# Side-chain swaps in a minibinder against an RNase H domain protein

The target was an RNase H type-1 domain-containing protein from a candidate division Zixibacteria bacterium.

Target sequence: MKLYFYGKCFETLNDRPGKGVISIMLPDLGVIYRTQFEGNQRECEYTAAIMAVKFVEKNKEMLSKQKIQLLSDASQLIEEVNHNAPVSARDKVYRDTVLMYLRKFEMTLSWIPRAENRAAGLVPDLPALKLKLDLDFDFGQKGNDSALGSKGGESDMFRTD

Starting binder sequence: MKKELQPVMVQDKDDPDKYTPKEIEVEVPEDGNYVPLFVRPDAEVQVVDGEIYVQIGDKVWIL

A model of the two together, with the target as the first chain:
């Protein structure tokens, strides 16, 4: 089974967090799962990879006898995971997490050109499901809850009390 | 938790570039984020307790 992942920060300046996107593509299911994510380029790439490996974990019984190939154009991530390239102390947590999942589920990780990354393709503008994302990492923007919402995201602003 | 109708984009059987919104009843958490979901035309989607289940034939996937 092939599983594509893609992360991109569109507002990158000096590795500061910005507006970005994370996406996975599951060709055998015909599923695209894409959401906005605030992070620097590295955080977007690694968070997308972790979404992909969590899918495998959630479906491990159906996938236990299949070879799973993770595919992305995140070349630096792939060098850090596959070839032990130097990684920052913060990114090491992400790299080690991805590596743990690759070993546990015997997955492979391979580089592909951006043009071949099906998770990076155009997606029609669509309404979104309201879901709880399970991103339990030490990414915590925990220090300022009021700033985490969507910009102008004002369903929380309707105080009914 | 409350139940709401939420859209999922279903690919057309005859035109792979066309998607049609289909409303599904889901339990919506008060603190949830919105996530776009696109599925093939033979997929059945259910959302239970904040998890997305996609049924294709006799197989059920968790997203």
């Amino acid at each position: 089974m092939k599983l594509y992942f893609y992360g991109k920060c569109f507002e990158t300046l000096n590795d500061r967090p910005g507006k970005g996107v994370i996406s996975i593509m599951l060709p055998d299911l015909g599923v695209i799962y894409r959401t906005q994510f605030e992070g620097n380029q590295r955080e977007c790439e690694y968070t997308a990879a972790i979404m992909a490996v969590k899918f495998v974990e959630k479906n491990k019984e159906m996938l236990s006898k299949q070879k799973i190939q993770l595919l992305s154009d995140a070349s630096q991530l792939i060098e850090e995971v596959n070839h032990n390239a130097p990684v920052s102390a913060r990114d090491k947590v992400y790299r080690d997490t991805v590596l743990m999942y690759l070993r546990k589920f015997e997955m492979t990780l391979s580089w592909i050109p951006r043009a071949e990354n099906r998770a990076a393709g155009l997606v029609p503008d669509l309404p979104a499901l309201k879901l709880k994302l399970d991103l339990d990492f030490d990414f915590g923007q925990k220090g300022n809850d009021s700033a985490l919402g969507s910009k102008g995201g004002e369903s929380d602003m309707f105080r009914t009390d | 938790m409350k139940k709401e109708l939420q859209p999922v984009m279903v690919q057309d059987k005859d035109d792979p570039d066309k998607y049609t919104p289909k409303e599904i009843e889901v339990e919506v958490p008060e603190d949830g984020n919105y996530v776009p979901l696109f599925v093939r035309p033979d997929a059945e989607v259910q959302v239970v307790d904040g998890e997305i289940y996609v049924q294709i034939g006799d197989k059920v996937w968790i997203l």

Every structure and outcome here was computed: a prediction, not an assay, decided each verdict.

## The binder's sixth, third and first strands

As far as predicted binding went, swapping in W61K and I62N on the binder's sixth strand was detrimental. Neither this variant nor the starting design could be placed reliably on the target, so contacts could not explain the loss. Both swaps replaced hydrophobic side chains with polar ones, perhaps removing surface suited to burial. They were dropped.

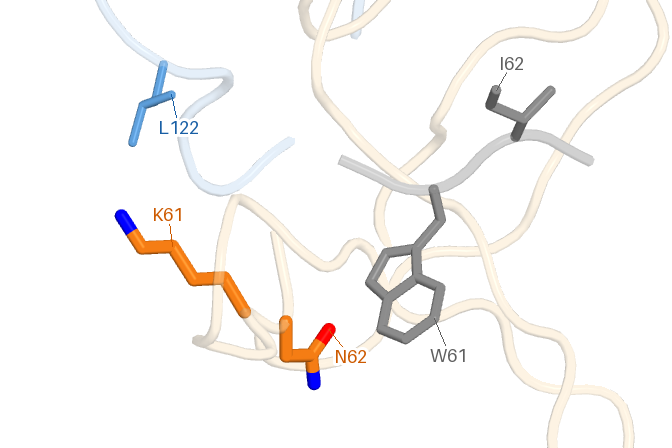
W61K and I62N with target L122, the old binder overlaid on the new pose (old side chains gray, new ones orange, target residues blue). In every panel, a dashed line is a polar contact in that particular model; the description keeps to bonds found in a majority of the models.

The Y34T and W61Q mutant, changed in the third and sixth strands, was expected to bind less avidly than the starting design and was set aside. Its placement was also uncertain. Both variants so far had lost W61, hinting that the tryptophan mattered, but neither isolated it.

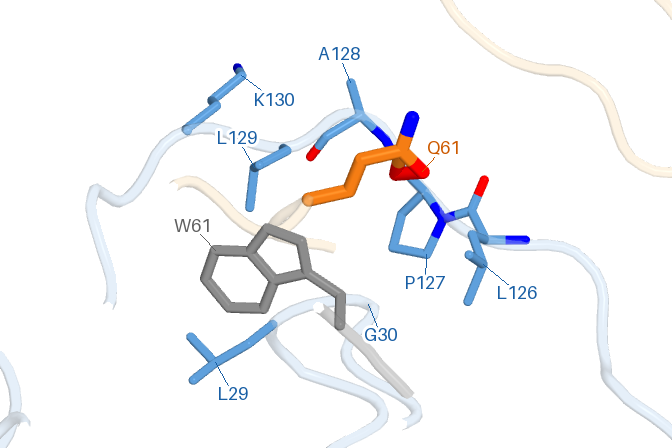
W61Q with target L29, G30 and L126 through K130, the old binder overlaid on the new pose.

The sequence containing V35M, in the third strand, bound with about unchanged tightness in the prediction. A longer, more flexible hydrophobic side chain still left the binder without a definite position, and valine stayed.

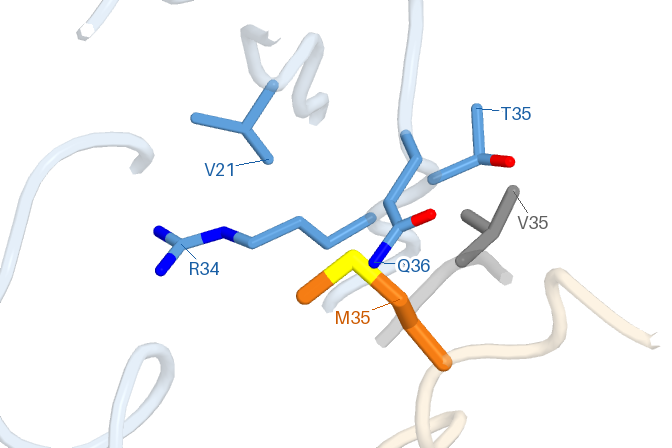
V35M with target V21, R34, T35 and Q36, the old binder overlaid on the new pose.

M9W in the first strand, together with F38E in the third, made a poorer predicted binder than the starting design. One swap added bulk and the other replaced an aromatic ring with a charge that is costly to bury. With no trustworthy contacts the cause remained open, and neither was kept.

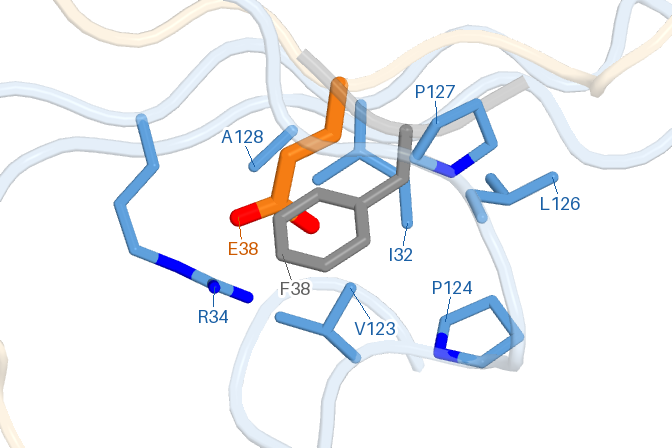
F38E with target I32, R34, P124 and L126.

For modelled binding, Y34S in the third strand was highly beneficial, and this variant became the best design so far. The binder now took a well-defined position, with the backbone of S34 hydrogen-bonded to target T35. Since that bond did not use the serine hydroxyl, the gain plausibly came from removing a bulky ring and letting the main chain approach. Y34T had also removed the ring, but W61Q may have masked any benefit.

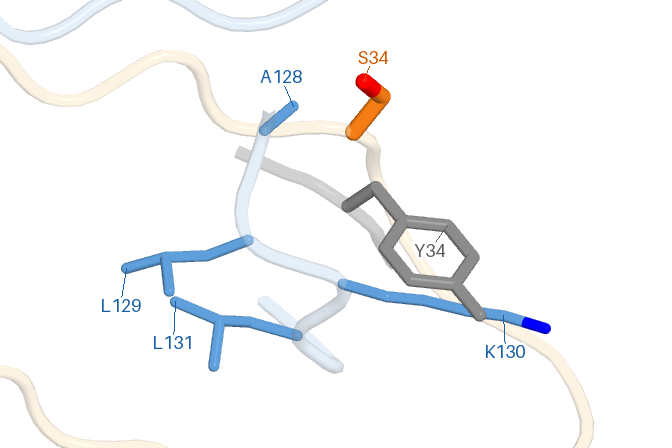
Y34S with target A128, L129, K130 and L131.

## Around target Y33 and the P124 to L133 segment

The V35Q mutant was predicted to bind far less avidly than the best design so far and was discarded. Binder V35 had nestled among target Y33, L131 and L133 while its backbone paired with that of target L129. With glutamine, the complex lost its defined arrangement. In this sequence, at least, a polar amide seemed a poor substitute for valine among those hydrophobic neighbours.

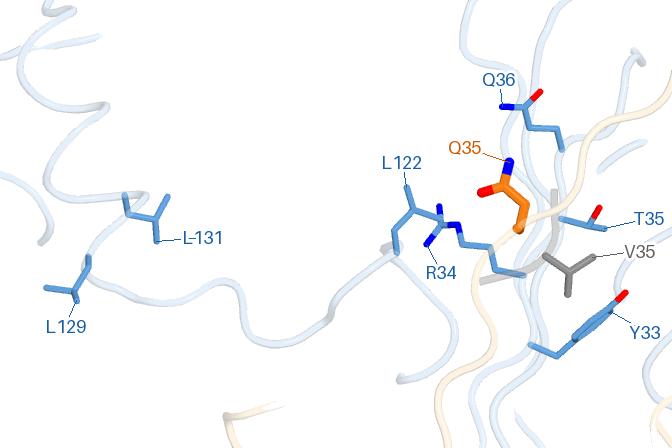
V35Q with target Y33, T35, L129 and L131.

The sequence containing P7V, in the first strand, bound far more loosely in the model, so proline was retained. Binder P7 had rested against target P127 and A128, whereas the valine variant could not be positioned with confidence. Valine is also small and nonpolar, suggesting that proline's ring shape or its restraint of the backbone was what counted.

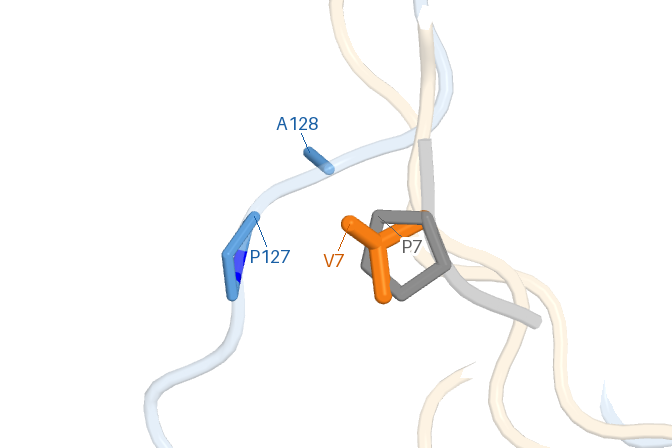
P7V with target P127 and A128.

P36N, in the third strand, made a far better predicted binder and joined Y34S in the best design so far. Both residues formed a main-chain hydrogen bond with target R34, but proline lay against target A128 and asparagine against target P124. Binder R40 also lost its contact with target L29. These shifts hardly explain so large a gain. One possibility is that removing proline, which lacks a backbone NH and fits poorly in most strands, eased pairing with the target.

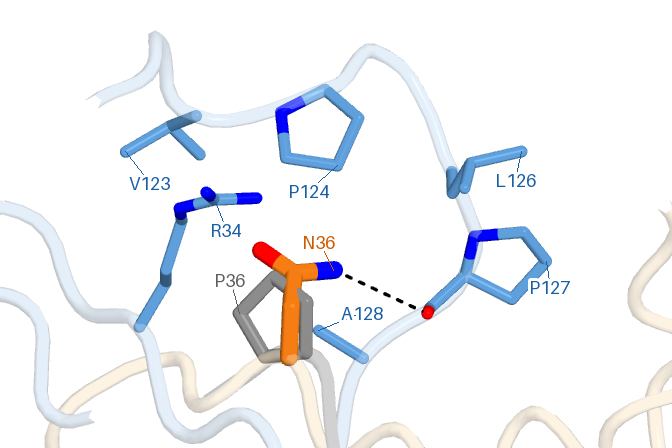
P36N with target R34, P124, L126 and A128.

## The third strand and the binder's loops

In terms of computed binding, V39N was severely detrimental and was not carried forward. Binder V39 had only grazed target G30 and V31, yet the asparagine variant had no dependable placement. Such light contact does not account for the loss; valine, which favors strands, may have been supporting the binder's own shape.

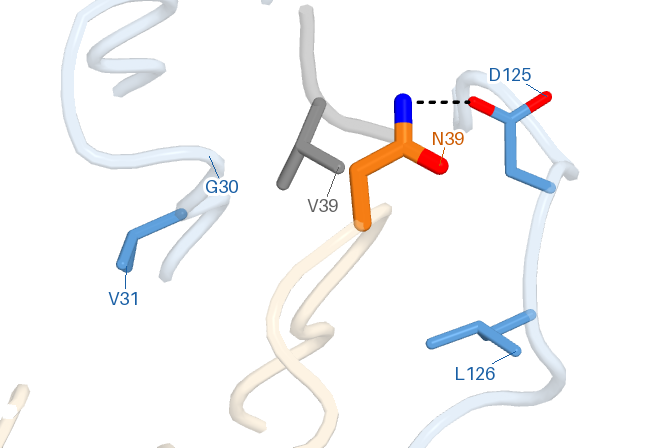
V39N with target G30, V31, D125 and L126.

The E30Q and E51L mutant was expected to bind about as well as the best design so far, which stayed in place. Binder E30, in a loop, had brushed target K130, and E51, in the fifth strand, had brushed target K58. Neither replacement held a consistent contact, and binder N36 left target P124. Opposite charges can attract, but these glancing pairs apparently contributed little.

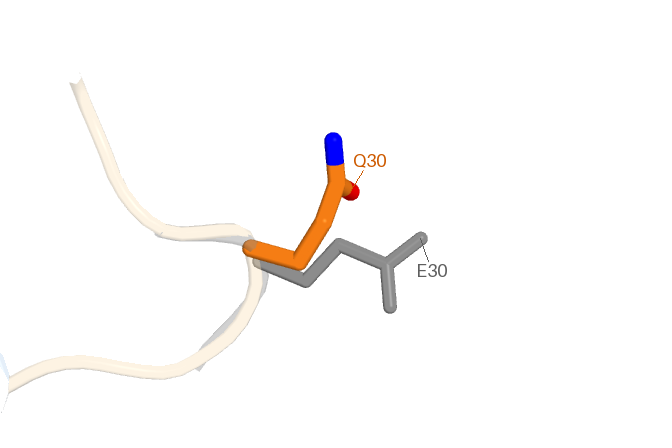
E30Q, with no target residue near enough to be drawn.

The sequence containing S34N and R40Q bound with essentially unchanged predicted tightness, and neither swap was adopted. Binder N34 kept the backbone hydrogen bond to target T35 and added contact with target A128. In the loop after the third strand, Q40 kept the main-chain bond with target G30 and added a hydrogen bond to the backbone of target L29. The preserved backbone bonds may explain the tolerance, and asparagine, like serine, is much smaller than tyrosine.

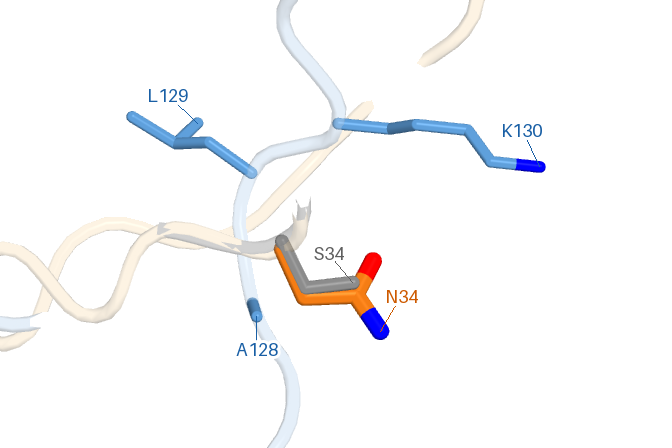
S34N with target A128, L129 and K130.

P29D and V35Q together made a better predicted binder, which became the best design so far. In its loop, binder P29 had leaned on target K130, L131 and K132. D29 still touched L131 and formed a main-chain hydrogen bond with K130, perhaps helped by the backbone NH that proline lacks. Binder Q35 kept valine's contact with target Y33 and its backbone pairing with target L129. It gave up packing against target L131 and L133, but reached target T35 and hydrogen-bonded to Y33 and the L131 backbone.

The neighbours shifted too. Binder N33 met target T35, and both N33 and S34 bonded to the backbone of target Q36, giving up their respective bonds to target L133 and T35. Binder I24 left target L129. V35Q alone had been very damaging earlier, so P29D, the intervening P36N, or both may have let the amide find polar partners. Neither swap in this pair could be credited separately.

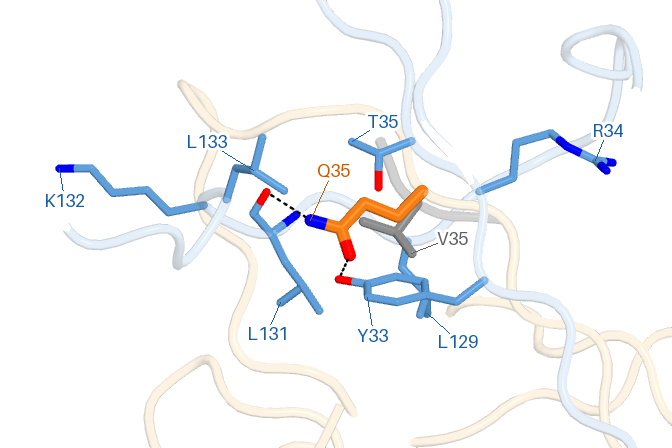
V35Q with target Y33, T35, L129, L131 and L133.

## Hydrophobic contacts around target F55, I32 and L129

As far as predicted binding went, P7F with L63Y was strongly detrimental, and both were dropped. Binder P7 had sat against target P127 and A128. The terminal L63 had lain against target V31, Y33 and F55, its backbone bonded to target K58. The variant had no clear position on the target. Either aromatic ring may have been too large, although P7V had already suggested that losing the proline could be enough.

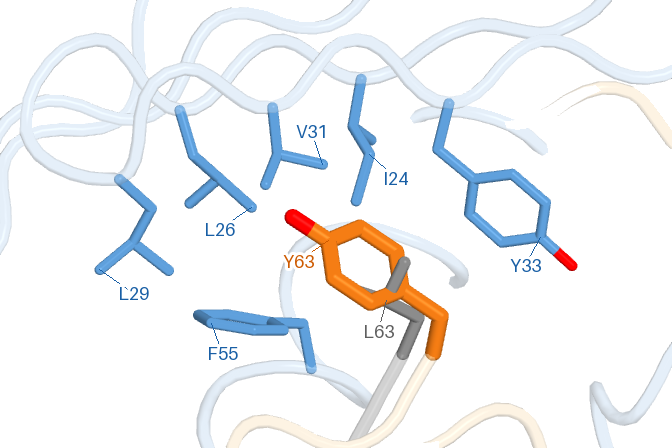
L63Y with target V31, Y33 and F55, the variant overlaid on the earlier design's pose.

The F38V and I52F mutant was predicted to bind less avidly than the best design so far and was not kept. Like phenylalanine, binder V38 touched target I32 and paired with its backbone. In the fifth strand, F52 added target L129 to isoleucine's contacts with target Y33 and L131. Elsewhere, binder Y19 reached target P124 and binder N36 engaged target L126. However, binder Q6 and R40 lost their hydrogen bonds to target K130 and G30, and binder P7 left target A128. The redistributed bulk may have strained the fit, though the two swaps could not be separated.

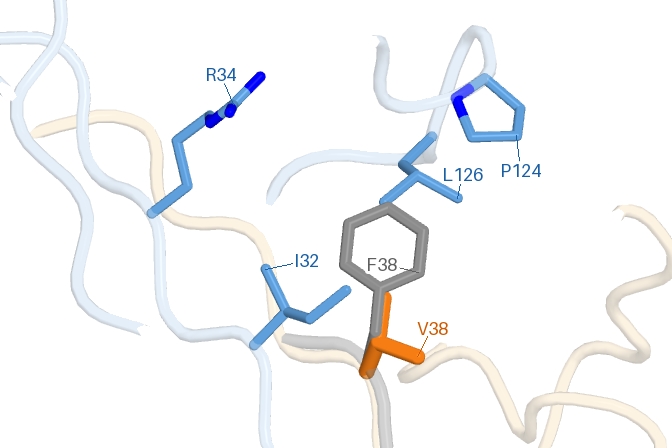
F38V with target I32, R34, P124 and L126.

The sequence containing F38I alone bound more loosely in the model, so phenylalanine stayed. Binder I38 preserved both interactions with target I32 and also touched target L126. Binder M9 and N36 gained contacts with target P127, and binder N33 regained its bond to target L133. Binder E51 moved away from the like charge of target D134, while binder W61 lost target M1. These mostly favorable-looking changes do not explain the decline; the flat ring may simply have fitted better than a branched side chain.

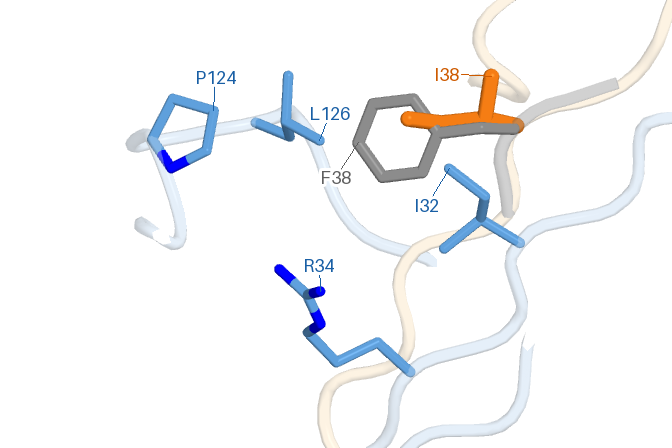
F38I with target I32, R34, P124 and L126.

V8S, in the first strand, made a far poorer predicted binder than the best design so far and was rejected. Binder V8 had pressed against target L129, and with serine no reliable complex emerged. A small hydroxyl group covers a leucine poorly, and the swap may also have weakened the binder's strand.

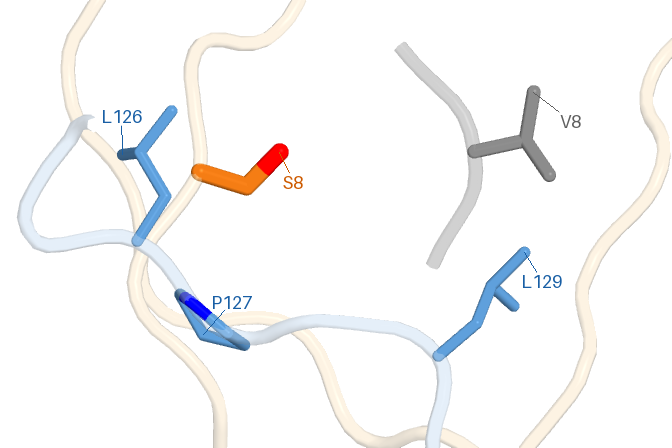
V8S with target L126, P127 and L129, the variant overlaid on the earlier design's pose.

## The interface as a whole

The best design overall carried P29D, Y34S, V35Q and P36N. It had a confidently modelled interface and was predicted to bind far better than the start.

Final binder sequence: MKKELQPVMVQDKDDPDKYTPKEIEVEVDEDGNSQNLFVRPDAEVQVVDGEIYVQIGDKVWIL

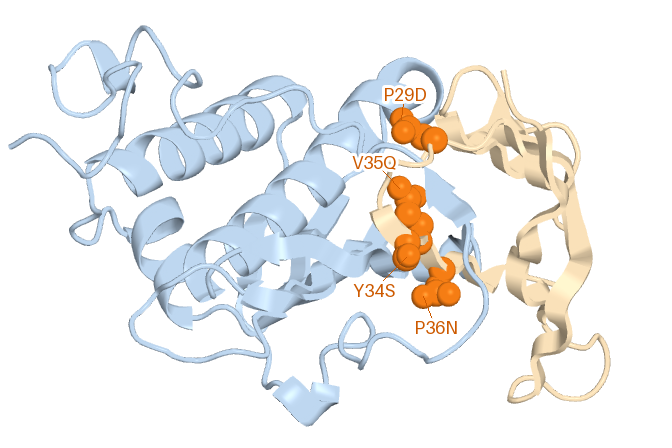
The final complex, with the target pale blue, the binder pale orange and side chains that differ from the start as orange spheres.

The predictions favored a binder whose third strand paired backbone to backbone with the target: binder S34, N36 and F38, followed by loop residue R40, bonded to target Q36, R34, I32 and G30, respectively. This arrangement did best with a compact residue at binder position 34, asparagine over proline at 36, phenylalanine at 38 and valine at 39. Binder D29, N33 and Q35 held a second target strand, L129 to L131, although glutamine at 35 was favored only alongside D29 and N36.

Hydrophobic contacts surrounded these bonds. Binder P7 and V8 covered target P127 to L129, binder I52 met target Y33 and L131, and binder W61 and L63 lay on the patch around target F55. Single swaps supported keeping P7 and V8, while the evidence for I52, W61 and L63 came only from paired swaps. The predictions argued against tyrosine at binder position 34, small polar residues at 8 or 39, and replacing P7 or F38, even when a replacement made additional contacts.